The starting design was a nanobody set against a bacterial CinA C-terminal domain-containing protein. Nothing was measured in a laboratory: every structure and every effect described here was computed.

Target sequence: MKDLRASTEKYALLNANQVRKLTGSTWGISETGATGPTGNRYGDNPGHSCIAVAGPVEKTITIETKDNDRTNNMREFSVATLKLLIESIETYNEKSLMNN

Starting nanobody: QVQLQESGGGLVQAGGSLRLSCAASGRTDNIIIMGWFRQAPGTEREFVAAIIYIDGKPYYADSVKGRFTISIDKAKNTVYLQMNSLKPEDTAVYYCAALGRVGGSFYALYWGQGTQVTVSS

The predicted pose of the binder on its target:
């Protein structure tokens, strides 16, 4: 059981689904972690982030930039978010074609 | 919270160029990514290009790399897609997209209404 990592990604996924409810959007996204310069209260190092995309498909990732620079971490988290979103939409597109 | 309006679509011959614009209004201070997707008849939306607001770094789908250039004017909250060396397979409705923060760690994906690009052979 991968409870420690899954529960961190589980939290991000829960929030991503909540944003779908709150906004009425097809896709919801959440990010949670430690941008820096210090870690968070859960013991994560700076540069830690769990990102979730919720929608017709669901995906999560965990990243570690290993950097305490807040601006660089914000950039890296944004890039990871973009990539996960693109992957999720592409996964949905493939499933739509197969189910027809 | 965020409204997107595309413009610049039209009919062009293969090998030609078009420039698309997408202006964002509303809660634009929360936008972290803007970009473009496209949808041809009988297909699903596919990624074209995106730009990260904080550093202005662009990202492209392989199918358009080297031919399309995305750029941003942050003062106007407007993203542009310069499309060169257009091919008939680029024919699609082009949708502007924005990813915007709607709370602490929450983001929503916003779409424009789309603008038609038709490339004739």
């Amino acid at each position: 059981m991968k409870d420690l990592r899954a529960s961190t990604e589980k939290y991000a996924l829960l929030n991503a689904n909540q944003v779908r409810k709150l906004t009425g959007s097809t896709w919801g996204i959440s990010e949670t972690g430690a941008t820096g310069p210090t870690g968070n209260r859960y013991g994560d190092n700076p540069g830690h982030s769990c990102i979730a995309v919720a929608g017709p498909v669901e995906k999560t990732i965990t990243i570690e930039t290993k950097d305490n620079d807040r601006t660089n971490n914000m950039r890296e988290f944004s890039v990871a978010t973009l990539k996960l979103l693109i992957e999720s939409i592409e996964t949905y597109n493939e499933k739509s074609l197969m189910n027809n | 919270q965020v409204q997107l309006q595309e413009s610049g679509g039209g009919l062009v011959q293969a090998g030609g160029s078009l420039r698309l614009s997408c202006a964002a209004s509303g809660r634009t201070d929360n936008i972290i990514i803007m970009g473009w997707f496209r949808q041809a008849p009988g297909t699903e939306r596919e990624f074209v290009a995106a730009i990260i607001y904080i550093d202005g770094k662009p990202y492209y789908a392989d199918s358009v790399k080297g031919r399309f250039t995305i750029s941003i004017d942050k003062a106007k909250n407007t993203v542009y897609l310069q499309m060169n060396s257009l091919k008939p397979e680029d024919t699609a409705v082009y949708y502007c997209a924005a990813l915007g923060r709607v709370g602490g760690s929450f983001y929503a994906l916003y779409w424009g209404q789309g603008t038609q690009v038709t490339v004739s052979s």

Residues are numbered sequentially along each chain, not by an antibody scheme. The nanobody's CDR1, CDR2 and framework lay along the target's helical stretch from Met74 to Ser96. There, binder Ile33, Ala50, Ile52 and Tyr59 gathered around target Leu82, and binder Asp55 formed a salt bridge with target Arg75. In CDR3, Ser105 and Tyr107 made backbone hydrogen bonds to the target strand from Ile29 to Glu31, while Phe106 touched the target's Asn15 and Val19.

Each mutant was compared with the reference, meaning the best design up to that point.

## Mutant 1: positions 33 and 109

Carrying threonine in place of Ile33 and aspartate in place of Leu109, the binder was predicted to interact far more weakly than the reference. In CDR1, Thr33 still touched target Leu82. In CDR3, Asp109 kept target Trp27 and gained a hydrogen bond to Ser25, but lost Leu85. Polar groups probably suited this hydrophobic surface poorly, though the two changes could not be judged separately.

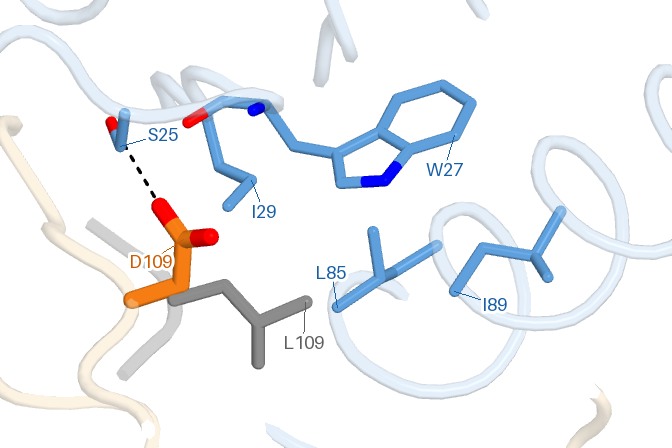
Aspartate in place of Leu109 near target Ser25, Trp27 and Leu85, with the old side chain gray, the new one orange and target residues blue. These views use one predicted model apiece and draw its polar contacts as dashes; the description keeps to bonds found in a majority of the models.

## Mutant 2: position 55

With glutamine in place of Asp55, the predicted binding outlook was negative. This CDR2 residue still lay against target Arg75, but the salt bridge was gone. A neutral amide cannot balance arginine's charge, which may have contributed.

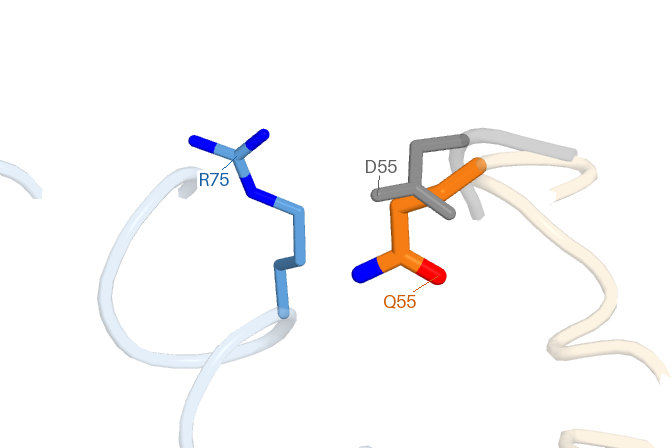
Glutamine in place of Asp55, beside target Arg75.

## Mutant 3: positions 33 and 108

With phenylalanine in place of Ile33 and tyrosine in place of Ala108, the modelled grip on the target tightened. Phe33 kept target Leu82 and also reached Leu85. Ala108 in CDR3 had only grazed the target, whereas Tyr108 rested on its Val19 and Thr23. Either ring, or both, may have helped by covering more nonpolar surface. This mutant became the reference.

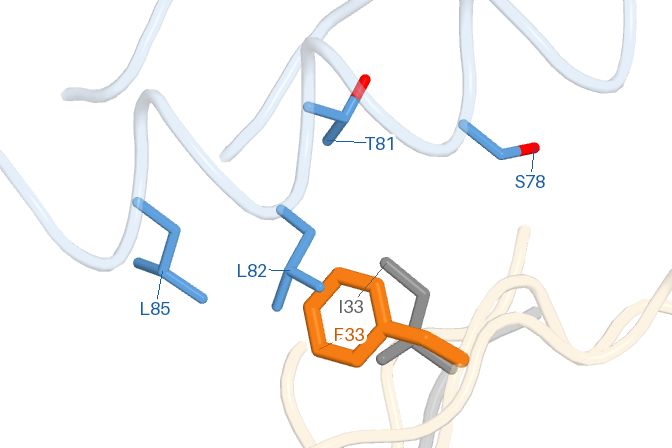
Phenylalanine in place of Ile33, near target Leu82 and Leu85.

## Mutant 4: position 107

With aspartate in place of Tyr107, the predicted interface was about as stable as before. The tyrosine's contacts along target Ile29 to Glu31 gave way to a hydrogen bond with the Glu31 backbone, and binder Ser105 lost its bonds to that strand. A new salt bridge from binder Arg101 to target Glu31 may have compensated. Tyr107 stayed.

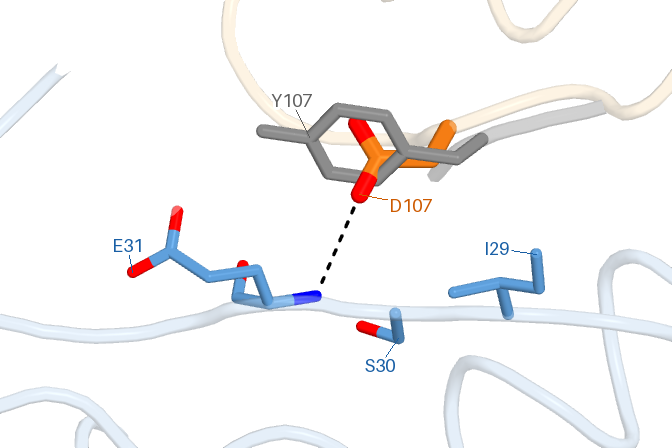
Aspartate in place of Tyr107, beside target Ile29, Ser30 and Glu31.

## Mutant 5: position 99

Valine in place of Leu99 was predicted to benefit binding. Both side chains touched target Ile29 from CDR3, so the differences lay elsewhere: binder Ile32 and Phe33 now reached target Thr81, and binder Phe106 reached Leu22. The smaller residue perhaps let its neighbours settle closer. Val99 joined the reference.

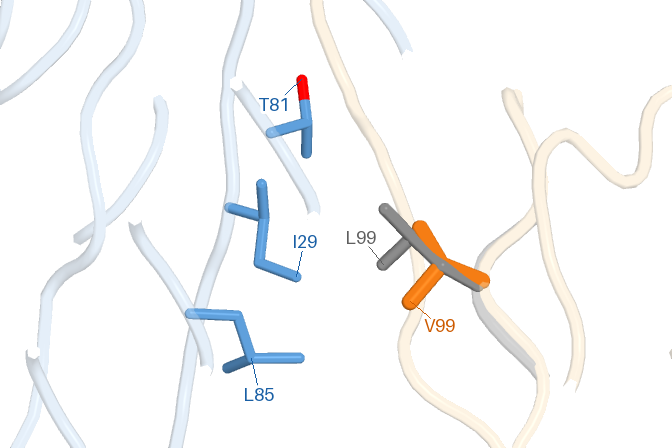
Valine in place of Leu99, near target Ile29, Thr81 and Leu85.

## Mutant 6: positions 52 and 109

Tryptophan in place of Ile52, with phenylalanine in place of Leu109, seemed to diminish predicted affinity greatly. In CDR2, Ile52 had touched target Ser78, Val79 and Leu82; Trp52 kept only Ser78 of these and lay toward Met74 and Arg75. Phe109 lost target Trp27. The whole binder shifted, taking its Phe33 off target Thr81 and Leu85, which suggested too much bulk at one or both sites.

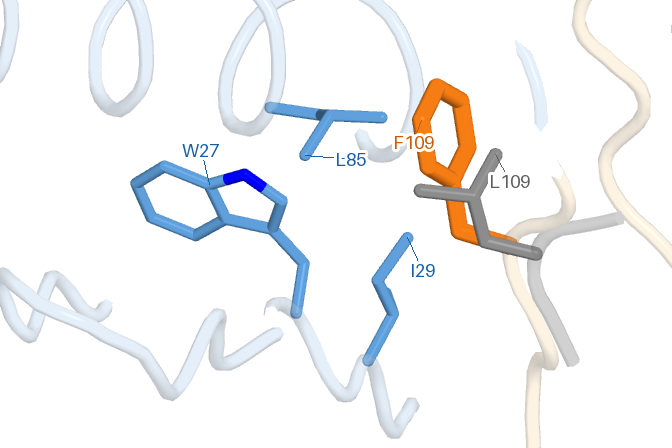
Phenylalanine in place of Leu109, near target Trp27, Ile29 and Leu85.

## Mutant 7: position 55

Carrying glutamate in place of Asp55, the binder had a weaker modelled interaction than the reference. The salt bridge to target Arg75 survived, so the contacts did not explain the loss. Glutamate and glutamine are both longer than aspartate, hinting that length mattered and charge alone was insufficient.

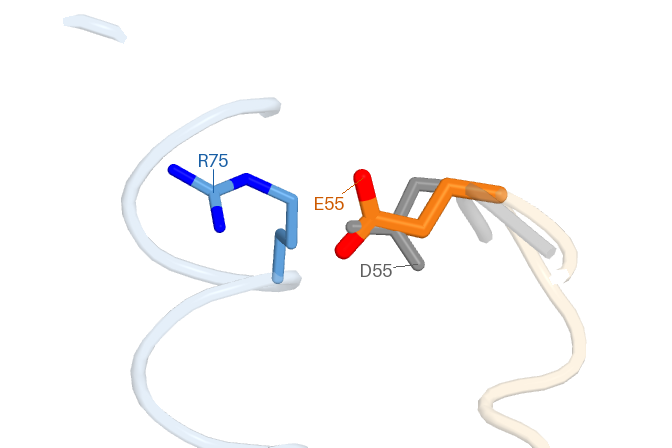
Glutamate in place of Asp55, beside target Arg75.

## Mutant 8: position 108

For threonine in place of Tyr108, the computed binding outlook was unfavorable. Threonine hydrogen-bonded to target Ser25 but gave up the ring's contacts with Val19 and Thr23. That packing was apparently worth more than the new bond, supporting a contribution from Tyr108 in mutant 3.

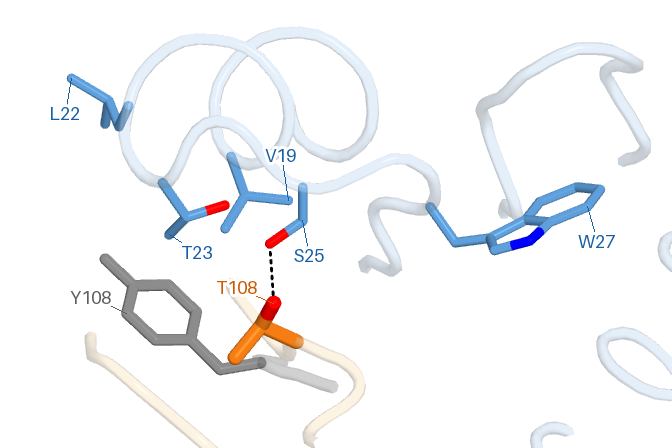
Threonine in place of Tyr108, near target Val19, Thr23 and Ser25.

## Mutant 9: position 107

With aspartate in place of Tyr107, now alongside Val99, the predicted grip loosened. Asp107 kept the backbone bond to target Ile29 but lost the ring's contacts with Glu31 and Thr81, and binder Phe106 left target Leu22. Unlike in mutant 4, binder Arg101 touched target Glu31 without forming a salt bridge. The cost of this change evidently depended on its surroundings.

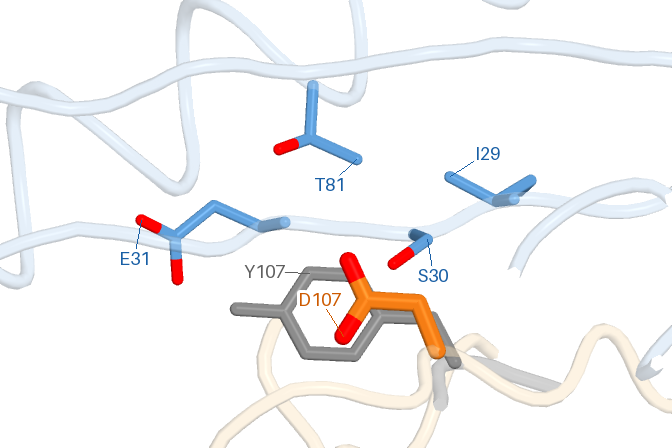
Aspartate in place of Tyr107, near target Ile29, Glu31 and Thr81.

## Mutant 10: position 33

With threonine in place of Phe33, the modelled interface was far less stable. The ring had spanned target Thr81, Leu82 and Leu85, whereas threonine reached only Leu82. Binder Phe106 also lost target Gln18 and Leu22. This single change suggested that a large nonpolar residue here supported packing well beyond its own site.

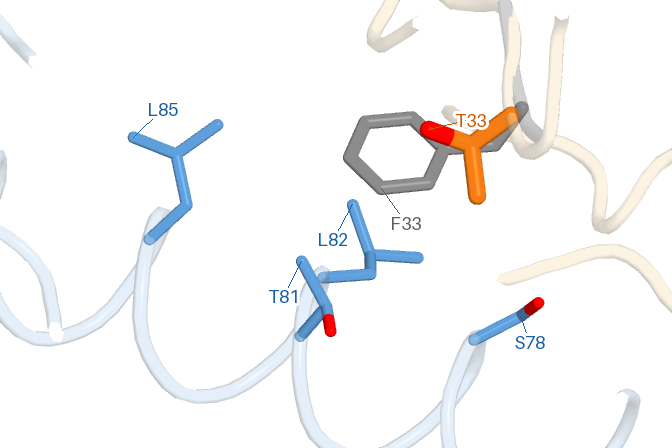
Threonine in place of Phe33, near target Thr81, Leu82 and Leu85.

## Mutant 11: positions 33 and 50

Methionine in place of Phe33, with valine in place of Ala50, was predicted to be highly detrimental to binding. Met33 touched target Ser78, Thr81 and Leu82 but missed Leu85, while Val50 in CDR2 touched Leu82 as alanine had. Binder Ile32 lost target Ser78 and Thr81, and binder Ile52 lost Val79. Losing the ring, crowding at position 50, or both could have been responsible.

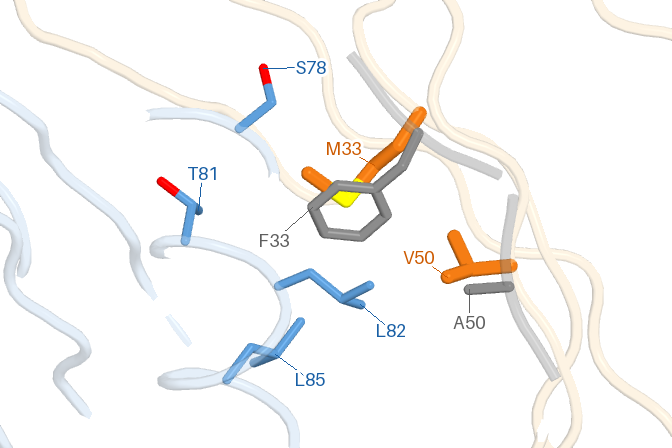
Methionine in place of Phe33 and valine in place of Ala50, near target Ser78, Thr81, Leu82 and Leu85.

## Mutant 12: position 105

Phenylalanine in place of Ser105 seemed to leave predicted affinity intact. The binder's backbone bonds to target Ser30 and Glu31 persisted. The serine side chain's hydrogen bond was traded for packing on target Tyr11, Glu31 and Thr32, apparently an even exchange. Ser105 was retained.

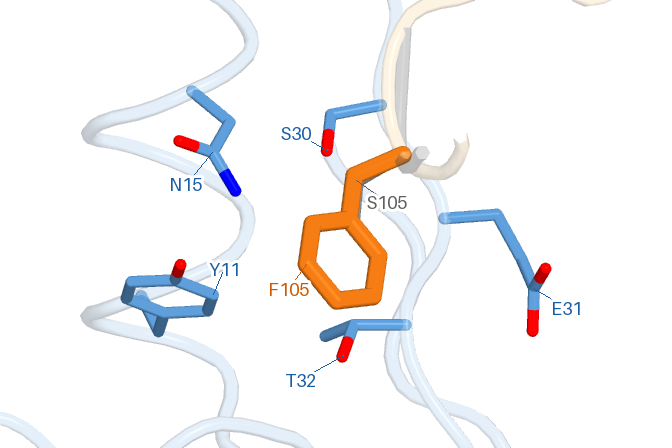
Phenylalanine in place of Ser105, near target Tyr11, Glu31 and Thr32.

## Mutant 13: positions 33 and 52

Carrying leucine in place of Phe33 and serine in place of Ile52, the binder was expected to interact far more weakly than the reference. No reliable binding arrangement emerged, so new contacts could not be read. Both original residues had covered target Leu82, and shrinking them together plausibly undermined that patch.

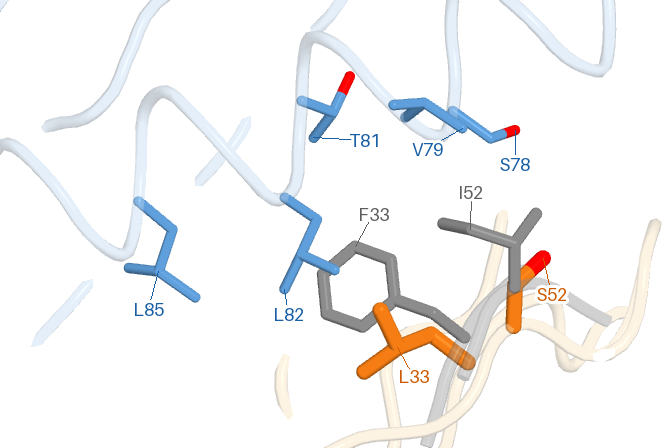
Leucine in place of Phe33 and serine in place of Ile52, with target Ser78, Val79, Thr81, Leu82 and Leu85.

## Mutant 14: position 32

For phenylalanine in place of Ile32, the predicted binding outlook was neutral. This CDR1 residue kept target Ser78 and Thr81, added Glu31, Met74 and Phe77, and made a backbone hydrogen bond to Ser78. However, binder Phe33 lost target Leu85, binder Ile52 lost Leu82, and binder Val99 lost Ile29. Gains and losses may have cancelled, and Ile32 stayed.

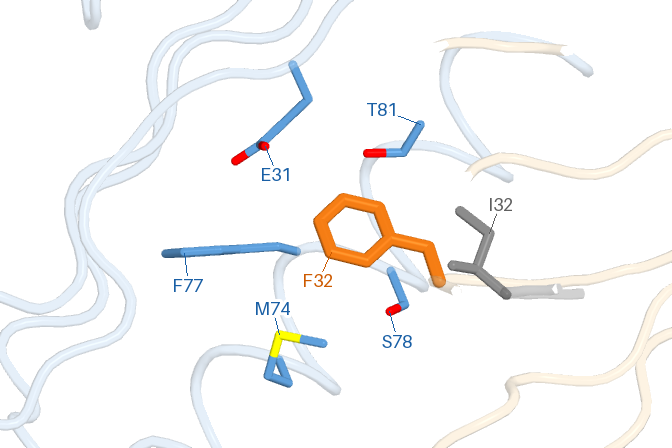
Phenylalanine in place of Ile32, near target Met74, Phe77, Ser78 and Thr81.

## Mutant 15: positions 52 and 109

With valine in place of Ile52 and phenylalanine in place of Leu109, the computed grip loosened. Val52 kept target Val79 but lost Ser78 and Leu82, while Phe109 touched Trp27 and Leu85 as leucine had. The lost contacts pointed toward position 52, although Phe109 was never tested alone. The setback was smaller than with Trp52 in mutant 6.

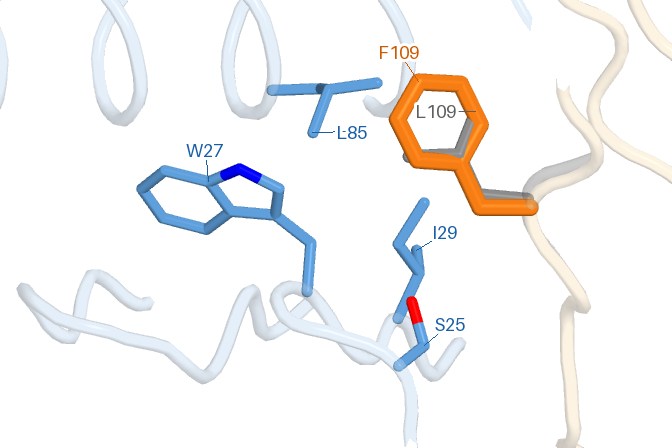
Phenylalanine in place of Leu109, near target Trp27 and Leu85.

## Mutant 16: position 100

With glutamine in place of Gly100, the predicted interface was more stable. Neither residue made steady contact with the target, so the contacts offered no explanation. Replacing a flexible glycine might have steadied CDR3, but that was conjecture. Gln100 was carried forward.

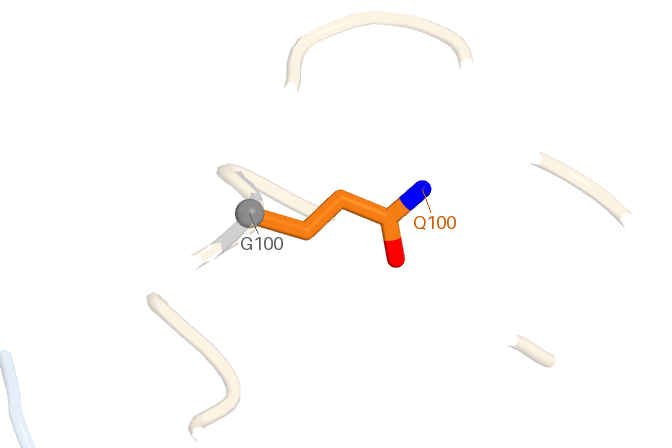
Glutamine in place of Gly100, with no target residue close enough to be drawn.

## Mutant 17: positions 50 and 55

Serine in place of Ala50, with glutamate in place of Asp55, was predicted to be detrimental to binding. Ser50 still touched target Leu82, and Glu55 still paired with target Arg75, so the contacts revealed no cause. Glutamate alone had been unfavorable in mutant 7, leaving serine's part unresolved.

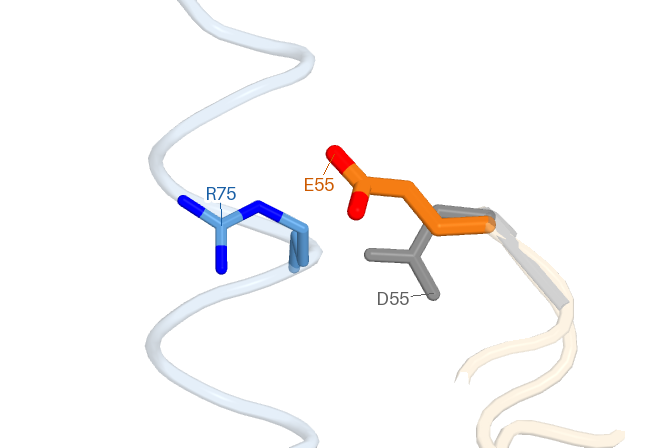
Glutamate in place of Asp55, beside target Arg75.

## The resulting design

The best design was mutant 16, which carried Phe33, Val99, Gln100 and Tyr108. Its interface was confidently modelled, and its predicted binding was far better than that of the starting nanobody.

Final sequence: QVQLQESGGGLVQAGGSLRLSCAASGRTDNIIFMGWFRQAPGTEREFVAAIIYIDGKPYYADSVKGRFTISIDKAKNTVYLQMNSLKPEDTAVYYCAAVQRVGGSFYYLYWGQGTQVTVSS

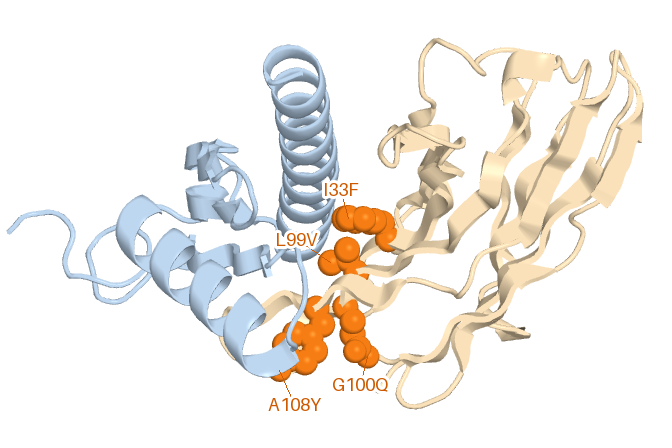
The whole final complex, with the target pale blue, the binder pale orange and side chains that differ from the start as orange spheres.

## What the target wanted

The predictions favored close hydrophobic packing around target Thr81, Leu82 and Leu85, with phenylalanine at binder position 33 as the clearest requirement. Binder Ala50, Ile52 and Leu109 were best left alone, although they were only changed in pairs with other residues. Opposite target Arg75, aspartate at binder position 55 was preferred to both glutamate and glutamine.

In CDR3, the predictions favored the compact Val99, tyrosine at 108 against target Val19 and Thr23, and Tyr107 along the target's Ile29 to Glu31 strand. Gln100 helped without steady contact. Binder positions 32 and 105 accepted phenylalanine but gained nothing from it.

The changes to avoid, by these predictions, were small polar residues in place of packing side chains, even when they offered a hydrogen bond, and added bulk that displaced neighbours from the target's helical face.